An aspartate in one of the target's helices sits at the heart of this binding site, right beside an arginine, so an approaching antibody meets opposite charges side by side. The target is an IPExxxVDY family protein from Chitinophagia, and the binder is an antibody Fv. All structures and binding effects here are computed, and none has been checked by experiment.

Target sequence: MSGKLILDQDAINENDFEGSRILGISAPIKNYQFCILLNQYMGFEFRFNPDHEIALKRKNRTYYFSMYEGTEPTTSIQHFVYHNQFDGEYLLPELKHMDFIWWIRGEWIEDEKVNDILQTVRDIKGVQMVAELTPDQIKNKGHLIFE

Starting design: VH: EVQLVQSGAEVKKPGASVKVSCKASGYDFTKRNIYWVRQAPGQGLEWIGEIVAINGDTNFNEKFKSRATLTVDTSTSTAYLELSSLRSEDTAVYYCARGKSFTYWGQGTLVTVSS VL: DIQMTQSPSSLSASVGDRVTITCKASQNIYNELAWFQQKPGKAPKGLIYSASTLLSGVPSRFSGSGSGTDFTLTISSLQPEDFATYYCQQPYSSDRTFGQGTKVEIK

The predicted pose of the binder on its target:
Amino acid sequence: MSGKLILDQDAINENDFEGSRILGISAPIKNYQFCILLNQYMGFEFRFNPDHEIALKRKNRTYYFSMYEGTEPTTSIQHFVYHNQFDGEYLLPELKHMDFIWWIRGEWIEDEKVNDILQTVRDIKGVQMVAELTPDQIKNKGHLIFE
Amino acid sequence: EVQLVQSGAEVKKPGASVKVSCKASGYDFTKRNIYWVRQAPGQGLEWIGEIVAINGDTNFNEKFKSRATLTVDTSTSTAYLELSSLRSEDTAVYYCARGKSFTYWGQGTLVTVSS
Amino acid sequence: DIQMTQSPSSLSASVGDRVTITCKASQNIYNELAWFQQKPGKAPKGLIYSASTLLSGVPSRFSGSGSGTDFTLTISSLQPEDFATYYCQQPYSSDRTFGQGTKVEIK
């Protein structure tokens, strides 16, 4: 089970987040609608990827979290947008006020590029807040890893 | 550099309409929202509404929703505010601004409503 | 609506003074707070967004702090060009509300 290996706490690799930028977004928007709005503004073609499963076991139950994958036509930068909640549980419980988590993964990500993303997302209807998060300050960032 | 250049001052009678333009330059016009704010003489700032340049969606202060119309022309990178059924209390300087934090402002358009 | 209350409504200060202006929100807006400067007859000019992030070209004597409901704009050493009215604004809710303004006058 691919998602099970990704969420193993002992398998967290510091290199998985090296060079990464992580954004938190507070917006009372359905995850499907947010994906559509992101594609209108950004053009990264965010899509659900059924081959990547984000799951956590809690209280004798498995909770599955939505993740959308975006691409850039001319860079190696990867984009993963997670819905932080499913059926009362949180993917990142320390960030309960964030509805979406955006992992921008790449070796060299310019500050200007991230600021452009932040300012664009701030304009999206329904977005209340967007902030860049420091990966070292996210205790449960290993929950974002998949295979 | 980002610039927002507005149309000139207007004098209107009560009951008329006014249309203020805001021409943007120095950025991709479709990538940022345009916000409209007014300031009556000697008073503070009041948000009117905003428009999404890429798709034309709008959001209004309820106070103005029935009288205000926001549009964009992406071919000219220009946003428009139209305010109808003008009253003397609509006398103000009308501003356009770019971005949710109002980072860049137009120079303002004085609209005077008098009999 | 989220109400924004500025204090004081006006103040008098001399060149070189440290000036502090406060802005209080009626509910938690996290760090979503902006500050503007407006001189008579001019459009407002952005200073700070997200409570503490200076806009490009804003002198370093301006700083912002606070989160939640209580926010502060500080001018560390007032200059002649800083005599103006200052506004706070919250972009957190769809209402986009402004404070009433604080006029900084020469003593």
């Amino acid at each position: 089970m691919s998602g099970k290996l990704i969420l193993d706490q002992d398998a967290i690799n510091e290199n998985d987040f090296e060079g990464s930028r992580i954004l938190g977004i507070s917006a009372p928007i359905k995850n499907y609608q947010f994906c559509i709005l992101l594609n209108q503004y950004m053009g990264f073609e965010f899509r659900f990827n059924p081959d990547h499963e984000i799951a956590l076991k809690r209280k004798n139950r498995t909770y599955y979290f939505s993740m959308y994958e975006g691409t850039e036509p001319t860079t190696s930068i990867q984009h993963f947008v997670y819905h932080n909640q499913f059926d009362g549980e949180y993917l990142l419980p320390e960030l309960k006020h964030m509805d979406f988590i955006w992992w921008i993964r790449g070796e060299w990500i310019e500050d200007e590029k991230v600021n452009d993303i932040l300012q664009t997302v701030r304009d999206i209807k329904g977005v209340q807040m967007v902030a860049e998060l420091t990966p070292d300050q996210i205790k449960n960032k290993g929950h974002l890893i998949f295979e | 550099e980002v610039q927002l250049v507005q149309s000139g001052a207007e004098v209107k009678k009560p009951g008329a309409s006014v249309k203020v333009s805001c021409k943007a330059s120095g950025y991709d016009f479709t990538k940022r929202n345009i916000y409209w704010v007014r300031q009556a003489p000697g008073q503070g700032l009041e948000w009117i509404g905003e428009i999404v340049a890429i798709n034309g969606d709008t959001n209004f202060n309820e106070k103005f929703k029935s009288r205000a119309t926001l549009t964009v022309d992406t071919s000219t990178s220009t946003a428009y505010l139209e305010l109808s059924s003008l009253r003397s209390e609509d006398t103000a300087v009308y501003y356009c601004a770019r971005g949710k934090s109002f980072t860049y402002w137009g120079q303002g358009t004085l609209v005077t409503v008098s009999s | 609506d989220i109400q924004m209350t500025q204090s004081p409504s006006s103040l008098s200060a001399s060149v070189g003074d440290r000036v502090t202006i406060t802005c209080k929100a009626s509910q938690n807006i996290y760090n979503e707070l902006a500050w503007f400067q407006q001189k008579p007859g001019k459009a407002p000019k952005g200073l700070i967004y997200s409570a503490s992030t200076l806009l490009s070209g804003v002198p370093s004597r301006f700083s912002g702090s606070g989160s939640g409901t209580d926010f502060t704009l500080t001018i560390s050493s007032l200059q002649p060009e800083d005599f103006a009215t200052y506004y706070c604004q919250q972009p957190y809710s769809s209402d986009r509300t402004f404070g009433q303004g604080t006029k900084v006058e020469i003593k």

Numbering runs sequentially along each chain. Binder residues carry a VH or VL label, and unlabelled residues belong to the target.

At the start, the aspartate, D123, forms hydrogen bonds with VH N33, VH Y35 and the backbone of VH K100. Its neighbour R122 makes a salt bridge with VL E32. Along the helix, VH R32 pairs with D116, while VL Y30 and VL Y92 rest against a nearby strand, at M129 and Q128 respectively. Each mutant is built from, and compared with, the best design so far: the incumbent.

## Mutant 1: VH R32→L, VH N33→D, VL Y92→L

Combining VH R32→L, VH N33→D and VL Y92→L gives a far poorer predicted binder. Leucine cannot reproduce the arginine's salt bridge to D116 or its hydrogen bond to T120. The new aspartate would bring a negative charge up to D123, and the ring against Q128 is gone. Any of these could matter, but the model cannot place the mutant reliably, so its contacts are unknown. The starting design stays.

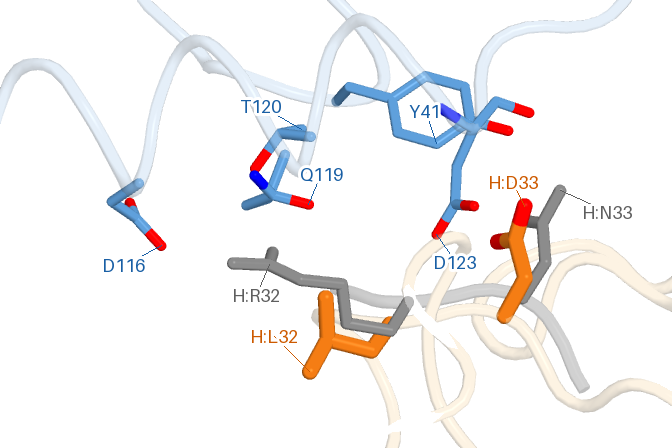
VH R32→L and VH N33→D are overlaid on the earlier pose near Y41, D116, T120 and D123, with old side chains gray, new ones orange and target residues blue. Throughout, dashed lines are the polar contacts of just the one model drawn; some don't hold up in repeat predictions, and the text doesn't count them.

## Mutant 2: VH N33→S

On its own, VH N33→S is predicted to weaken binding greatly. This CDR-H1 asparagine hydrogen-bonds to Y41 and to the backbone of D123, while its own backbone also bonds to D123. Serine is polar too, but probably too short to link these parts of the target. No dependable bound structure emerges, and the asparagine is kept.

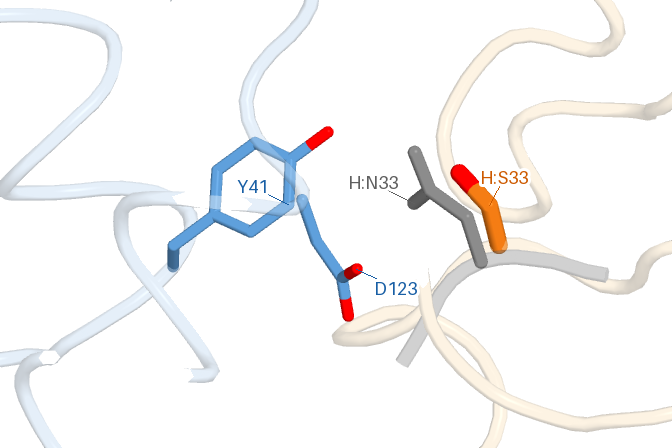
VH N33→S is shown with target Y41 and D123.

## Mutant 3: VL Y30→W

VL Y30→W ranks better and becomes the incumbent. Like the tyrosine before it, this CDR-L1 tryptophan lies against H97 in a target loop and M129 in the strand. Its broader ring system plausibly covers them more fully. Elsewhere, the framework residue VL Y49 gains hydrogen bonds to N115 and Q119, so some of the benefit may be indirect.

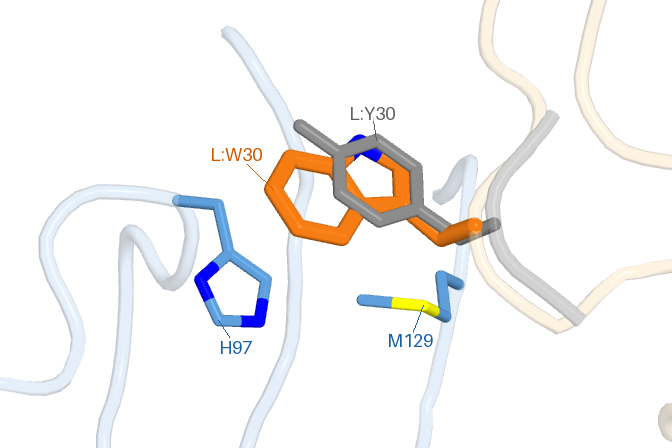
VL Y30→W appears beside target H97 and M129.

## Mutant 4: VH N33→F, VH I54→V, VH N55→V

With VH N33→F, VH I54→V and VH N55→V, the design is much less likely to bind, by the model. In the incumbent's CDR-H2, VH I54 leans on Q40 and VH N55 just grazes it. The mutant's contacts are uncertain, but phenylalanine is a natural suspect, since it puts a bulky, nonpolar ring into the hydrogen-bond network around Y41 and D123. The incumbent holds.

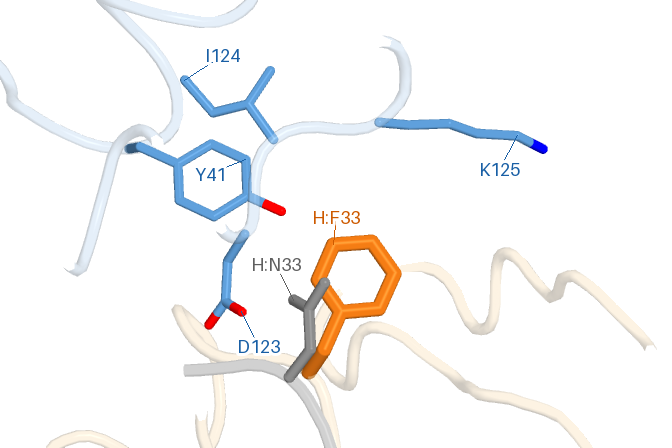
VH N33→F is overlaid on the earlier pose among target Y41, D123, I124 and K125.

## Mutant 5: VH T58→Q, VL E32→D, VL Y92→L

The mutant carrying VH T58→Q, VL E32→D and VL Y92→L ranks far worse and is dropped. VH T58 bonds to K125 through its backbone, which glutamine could in principle also do. The VL changes look more costly: a shorter acid may struggle to reach R122, and leucine gives up both the tyrosine's hydrogen bond to Q128 and its flat face against Q128 and M129. Without a trustworthy model of the complex, this remains inference.

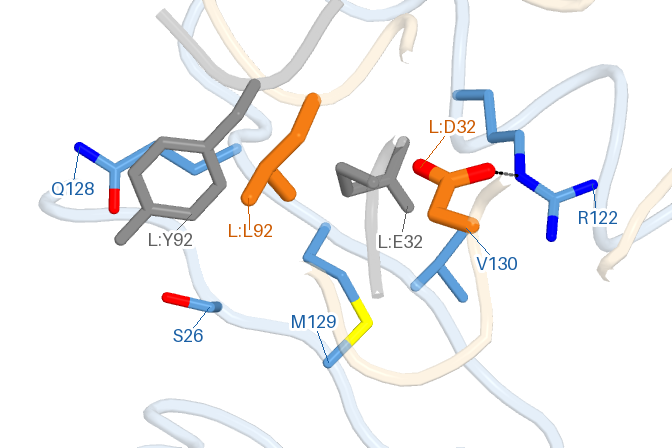
VL E32→D and VL Y92→L are shown with target R122, Q128, M129 and V130.

## Mutant 6: VH R32→K, VH N33→L, VH I54→T

Together, VH R32→K, VH N33→L and VH I54→T are predicted to weaken binding sharply. Lysine keeps the charge that suits D116, but lacks the forked tip that may help arginine engage T120 as well. Leucine is close to asparagine in size, yet its side chain cannot hydrogen-bond, and threonine offers Q40 less nonpolar surface. The model settles on no clear binding arrangement, and the changes are discarded.

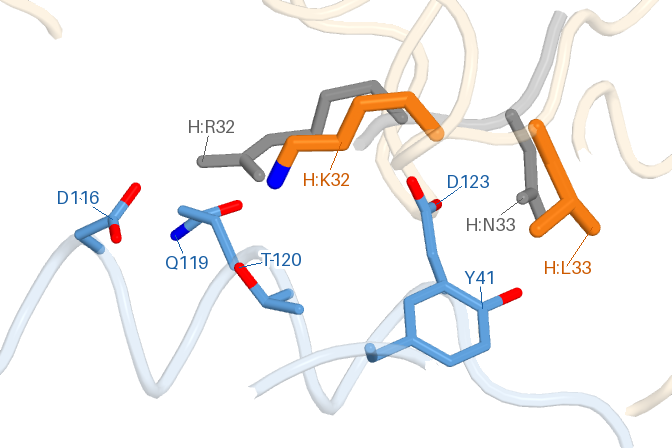
VH R32→K and VH N33→L are overlaid on the earlier pose near target Y41, D116, T120 and D123.

## Mutant 7: VH I54→V

VH I54→V alone makes a better predicted binder and is carried forward. Isoleucine contacts Q40, whereas the smaller valine nestles against both Q40 and Y41, perhaps because the loop can sit closer to their helix. The gain comes despite the loss of the VH T58 backbone bond to K125. It also suggests that mutant 4 suffers from its other changes.

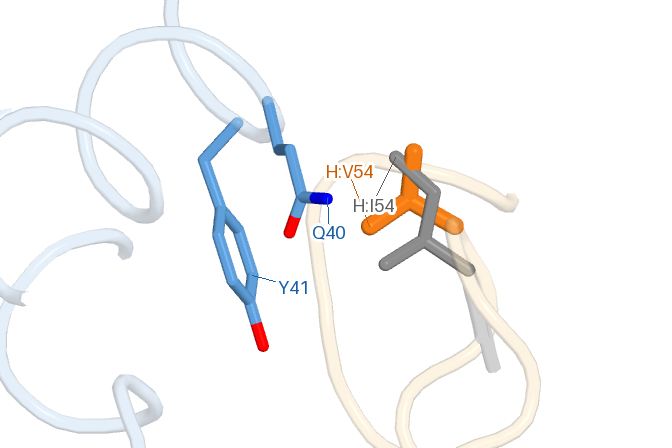
VH I54→V appears next to target Q40 and Y41.

## Mutant 8: VH S101→N

VH S101→N leaves predicted binding about the same. The CDR-H3 serine hydrogen-bonds to R122, and asparagine keeps that bond while also reaching Q119. Meanwhile, VL Y49 stops resting against Q119, so the gain and loss may cancel. The incumbent keeps its serine.

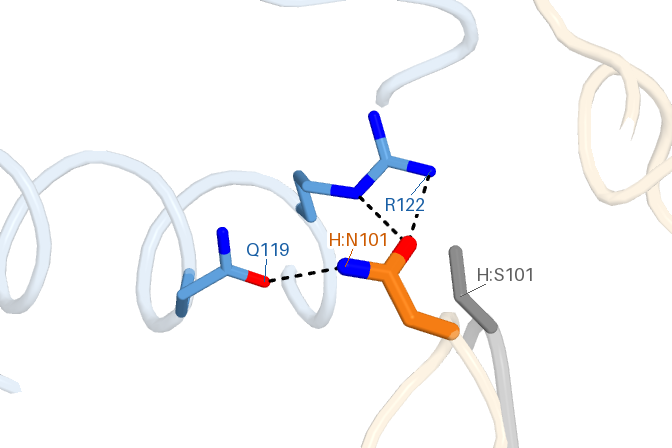
VH S101→N is shown with target Q119 and R122.

## Mutant 9: VH K31→R, VH N55→L, VH G99→V

VH K31→R, VH N55→L and VH G99→V yield a design that ranks far worse. In the incumbent, VH K31 forms a salt bridge with D116, which arginine could preserve. Leucine, however, cannot supply a side-chain hydrogen bond to Q40, the current partner of VH N55, and valine adds branched, nonpolar bulk where glycine skims D123. The mutant's placement is too uncertain to separate these effects, and it is set aside.

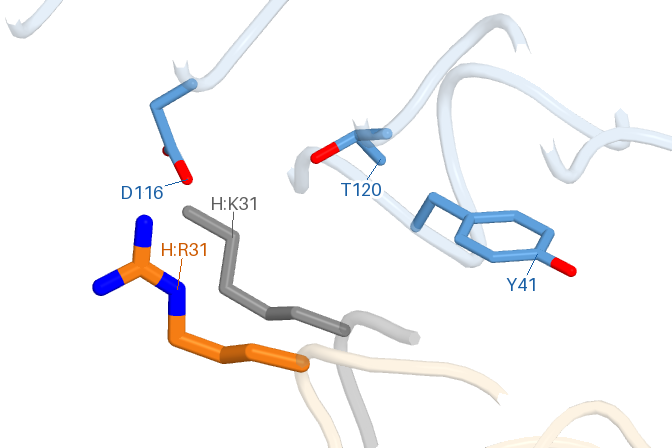
VH K31→R is overlaid on the earlier pose beside target Y41, D116 and T120.

## Mutant 10: VH K31→R, VH S101→T, VL S94→D

As a group, VH K31→R, VH S101→T and VL S94→D are predicted to strengthen binding, and all join the incumbent. The arginine retains the D116 salt bridge and also lies against T120, hydrogen-bonding to it. Threonine trades serine's bond to R122 for faint contact with Q119 and R122. In CDR-L3, the aspartate brushes G126, where serine has no lasting partner.

Some contacts disappear: VH V54 with Y41, VL Y49 against Q119, and the VH K100 bond to the backbone of R122. The arginine's added reach is an appealing explanation for the net gain, but no mutant isolates it.

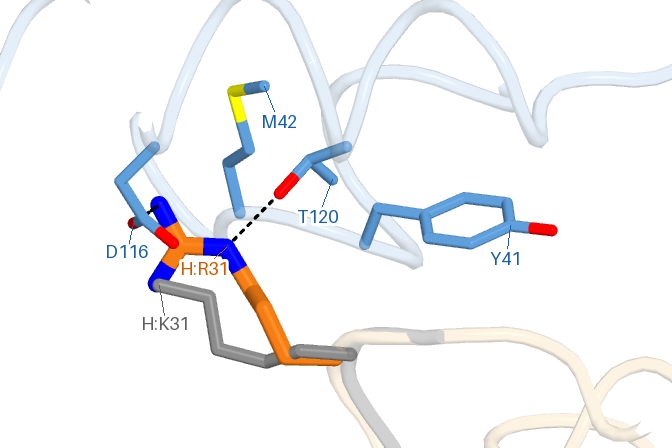
VH K31→R is shown among target Y41, M42, D116 and T120.

## Mutant 11: VH R32→L, VH K100→D, VL E32→Y

By the model, VH R32→L, VH K100→D and VL E32→Y make binding far less likely. They remove the VH R32 salt bridge to D116 and the VL E32 salt bridge to R122. They also put a short acid in place of the long lysine that runs alongside R122 and bonds to the backbone of V127. No credible complex is predicted, plausibly because so much polar pairing goes at once. The incumbent is unchanged.

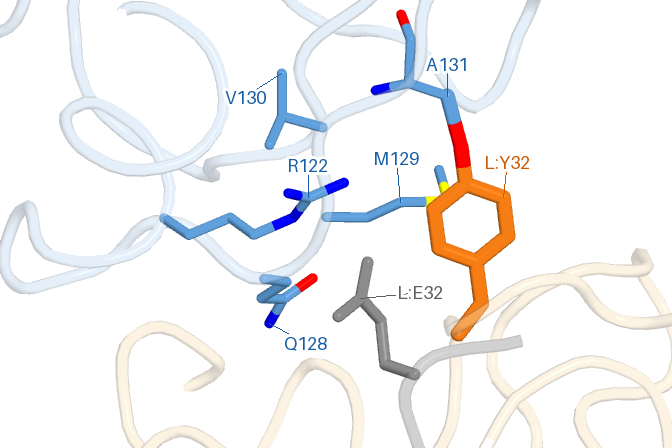
VL E32→Y appears with target R122, Q128, M129 and V130.

## Mutant 12: VH N33→L, VH G99→R, VL Y92→W

The design with VH N33→L, VH G99→R and VL Y92→W is a much poorer predicted binder and is not kept. Losing the asparagine's bonds to Y41 and D123 could be enough, judging by mutant 2. Arginine near D123 and tryptophan against Q128 might also crowd the interface, but with the bound geometry unresolved, neither can be judged separately.

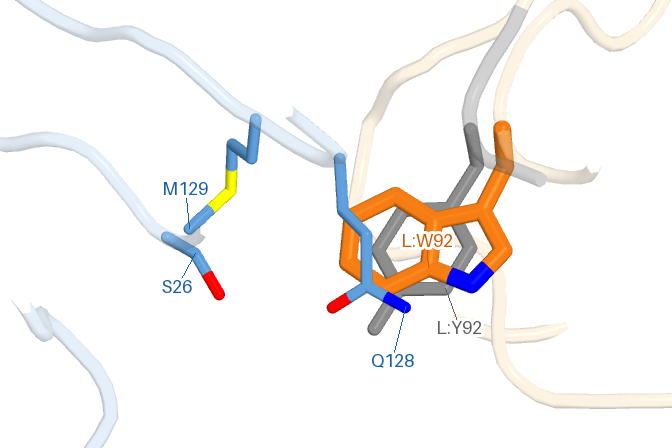
VL Y92→W is overlaid on the earlier pose near target S26, Q128 and M129.

## Mutant 13: VH V52→A, VH G99→D, VL Y92→F

With VH V52→A, VH G99→D and VL Y92→F, the design ranks better and takes over as incumbent. Phenylalanine covers both Q128 and M129, where the outgoing tyrosine covers only Q128. Alanine largely withdraws from Y41, while VH V54 regains contact with it. New hydrogen bonds link VH R32 to the backbone of D116 and VH T101 to Q119.

The surprise is VH D99, which puts a negative charge close to D123, where repulsion would be expected. The contacts do not explain why this is tolerated, and the design may improve in spite of it.

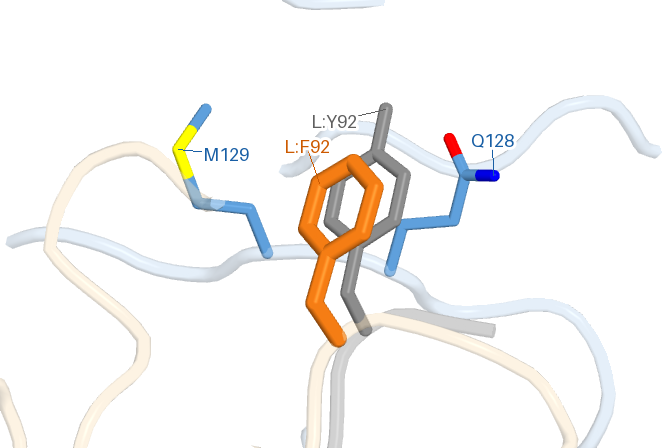
VL Y92→F is shown beside target Q128 and M129.

## Mutant 14: VH R32→Y, VH Y35→K, VL W30→L

VH R32→Y, VH Y35→K and VL W30→L are together predicted to weaken binding severely. Tyrosine has no positive charge to offer D116. Lysine might attract D123, but it replaces a rigid residue that already sits against that aspartate and hydrogen-bonds to it. Leucine offers H97 and M129 less surface than tryptophan does. The model finds no convincing fit, leaving the cause open and the incumbent in place.

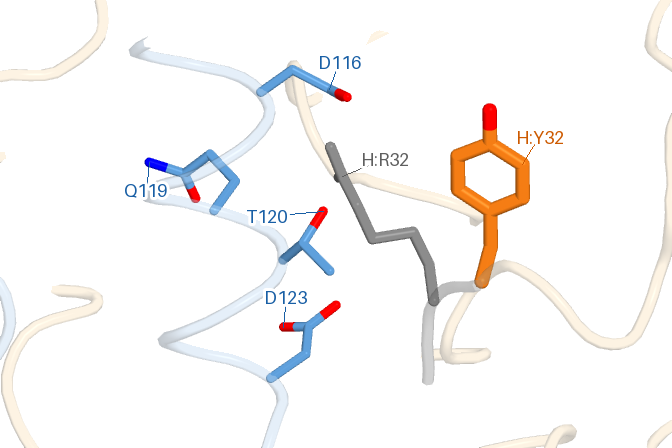
VH R32→Y appears with target D116, Q119, T120 and D123.

## What the target wants

The best design overall is mutant 13, a far better predicted binder than the start, with a confidently modelled interface. It carries VH K31→R, VH V52→A, VH I54→V, VH G99→D and VH S101→T, along with VL Y30→W, VL Y92→F and VL S94→D.

Final design: VH: EVQLVQSGAEVKKPGASVKVSCKASGYDFTRRNIYWVRQAPGQGLEWIGEIAAVNGDTNFNEKFKSRATLTVDTSTSTAYLELSSLRSEDTAVYYCARDKTFTYWGQGTLVTVSS VL: DIQMTQSPSSLSASVGDRVTITCKASQNIWNELAWFQQKPGKAPKGLIYSASTLLSGVPSRFSGSGSGTDFTLTISSLQPEDFATYYCQQPFSDDRTFGQGTKVEIK

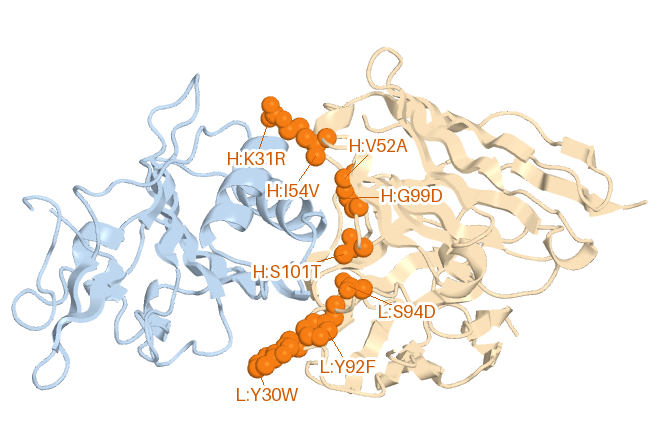
The final complex is shown with the target pale blue, the binder pale orange and side chains that differ from the start as orange spheres.

The predictions favor a precise polar core along the target's helix. VH N33, VH Y35 and the VH K100 backbone hold D123, VH R32 engages D116 and T120, and VL E32 pairs with R122. The case for asparagine at VH 33 is strongest: every mutant replacing it ranks far worse, even with serine alone. Support for the others comes from contacts and combined changes.

Around that core, the models prefer aromatic faces over H97, Q128 and M129, with tryptophan at VL 30 and phenylalanine or tyrosine at VL 92, and a compact valine at VH 54 against Q40 and Y41. Arginine is accommodated at VH 31, though its partner shifts to the backbone of Y41 in the final model.

The predictions argue against shortening the core's polar side chains, making them nonpolar or stripping their charges. They favor keeping those hydrogen bonds and salt bridges intact while adjusting the fit of the residues around them.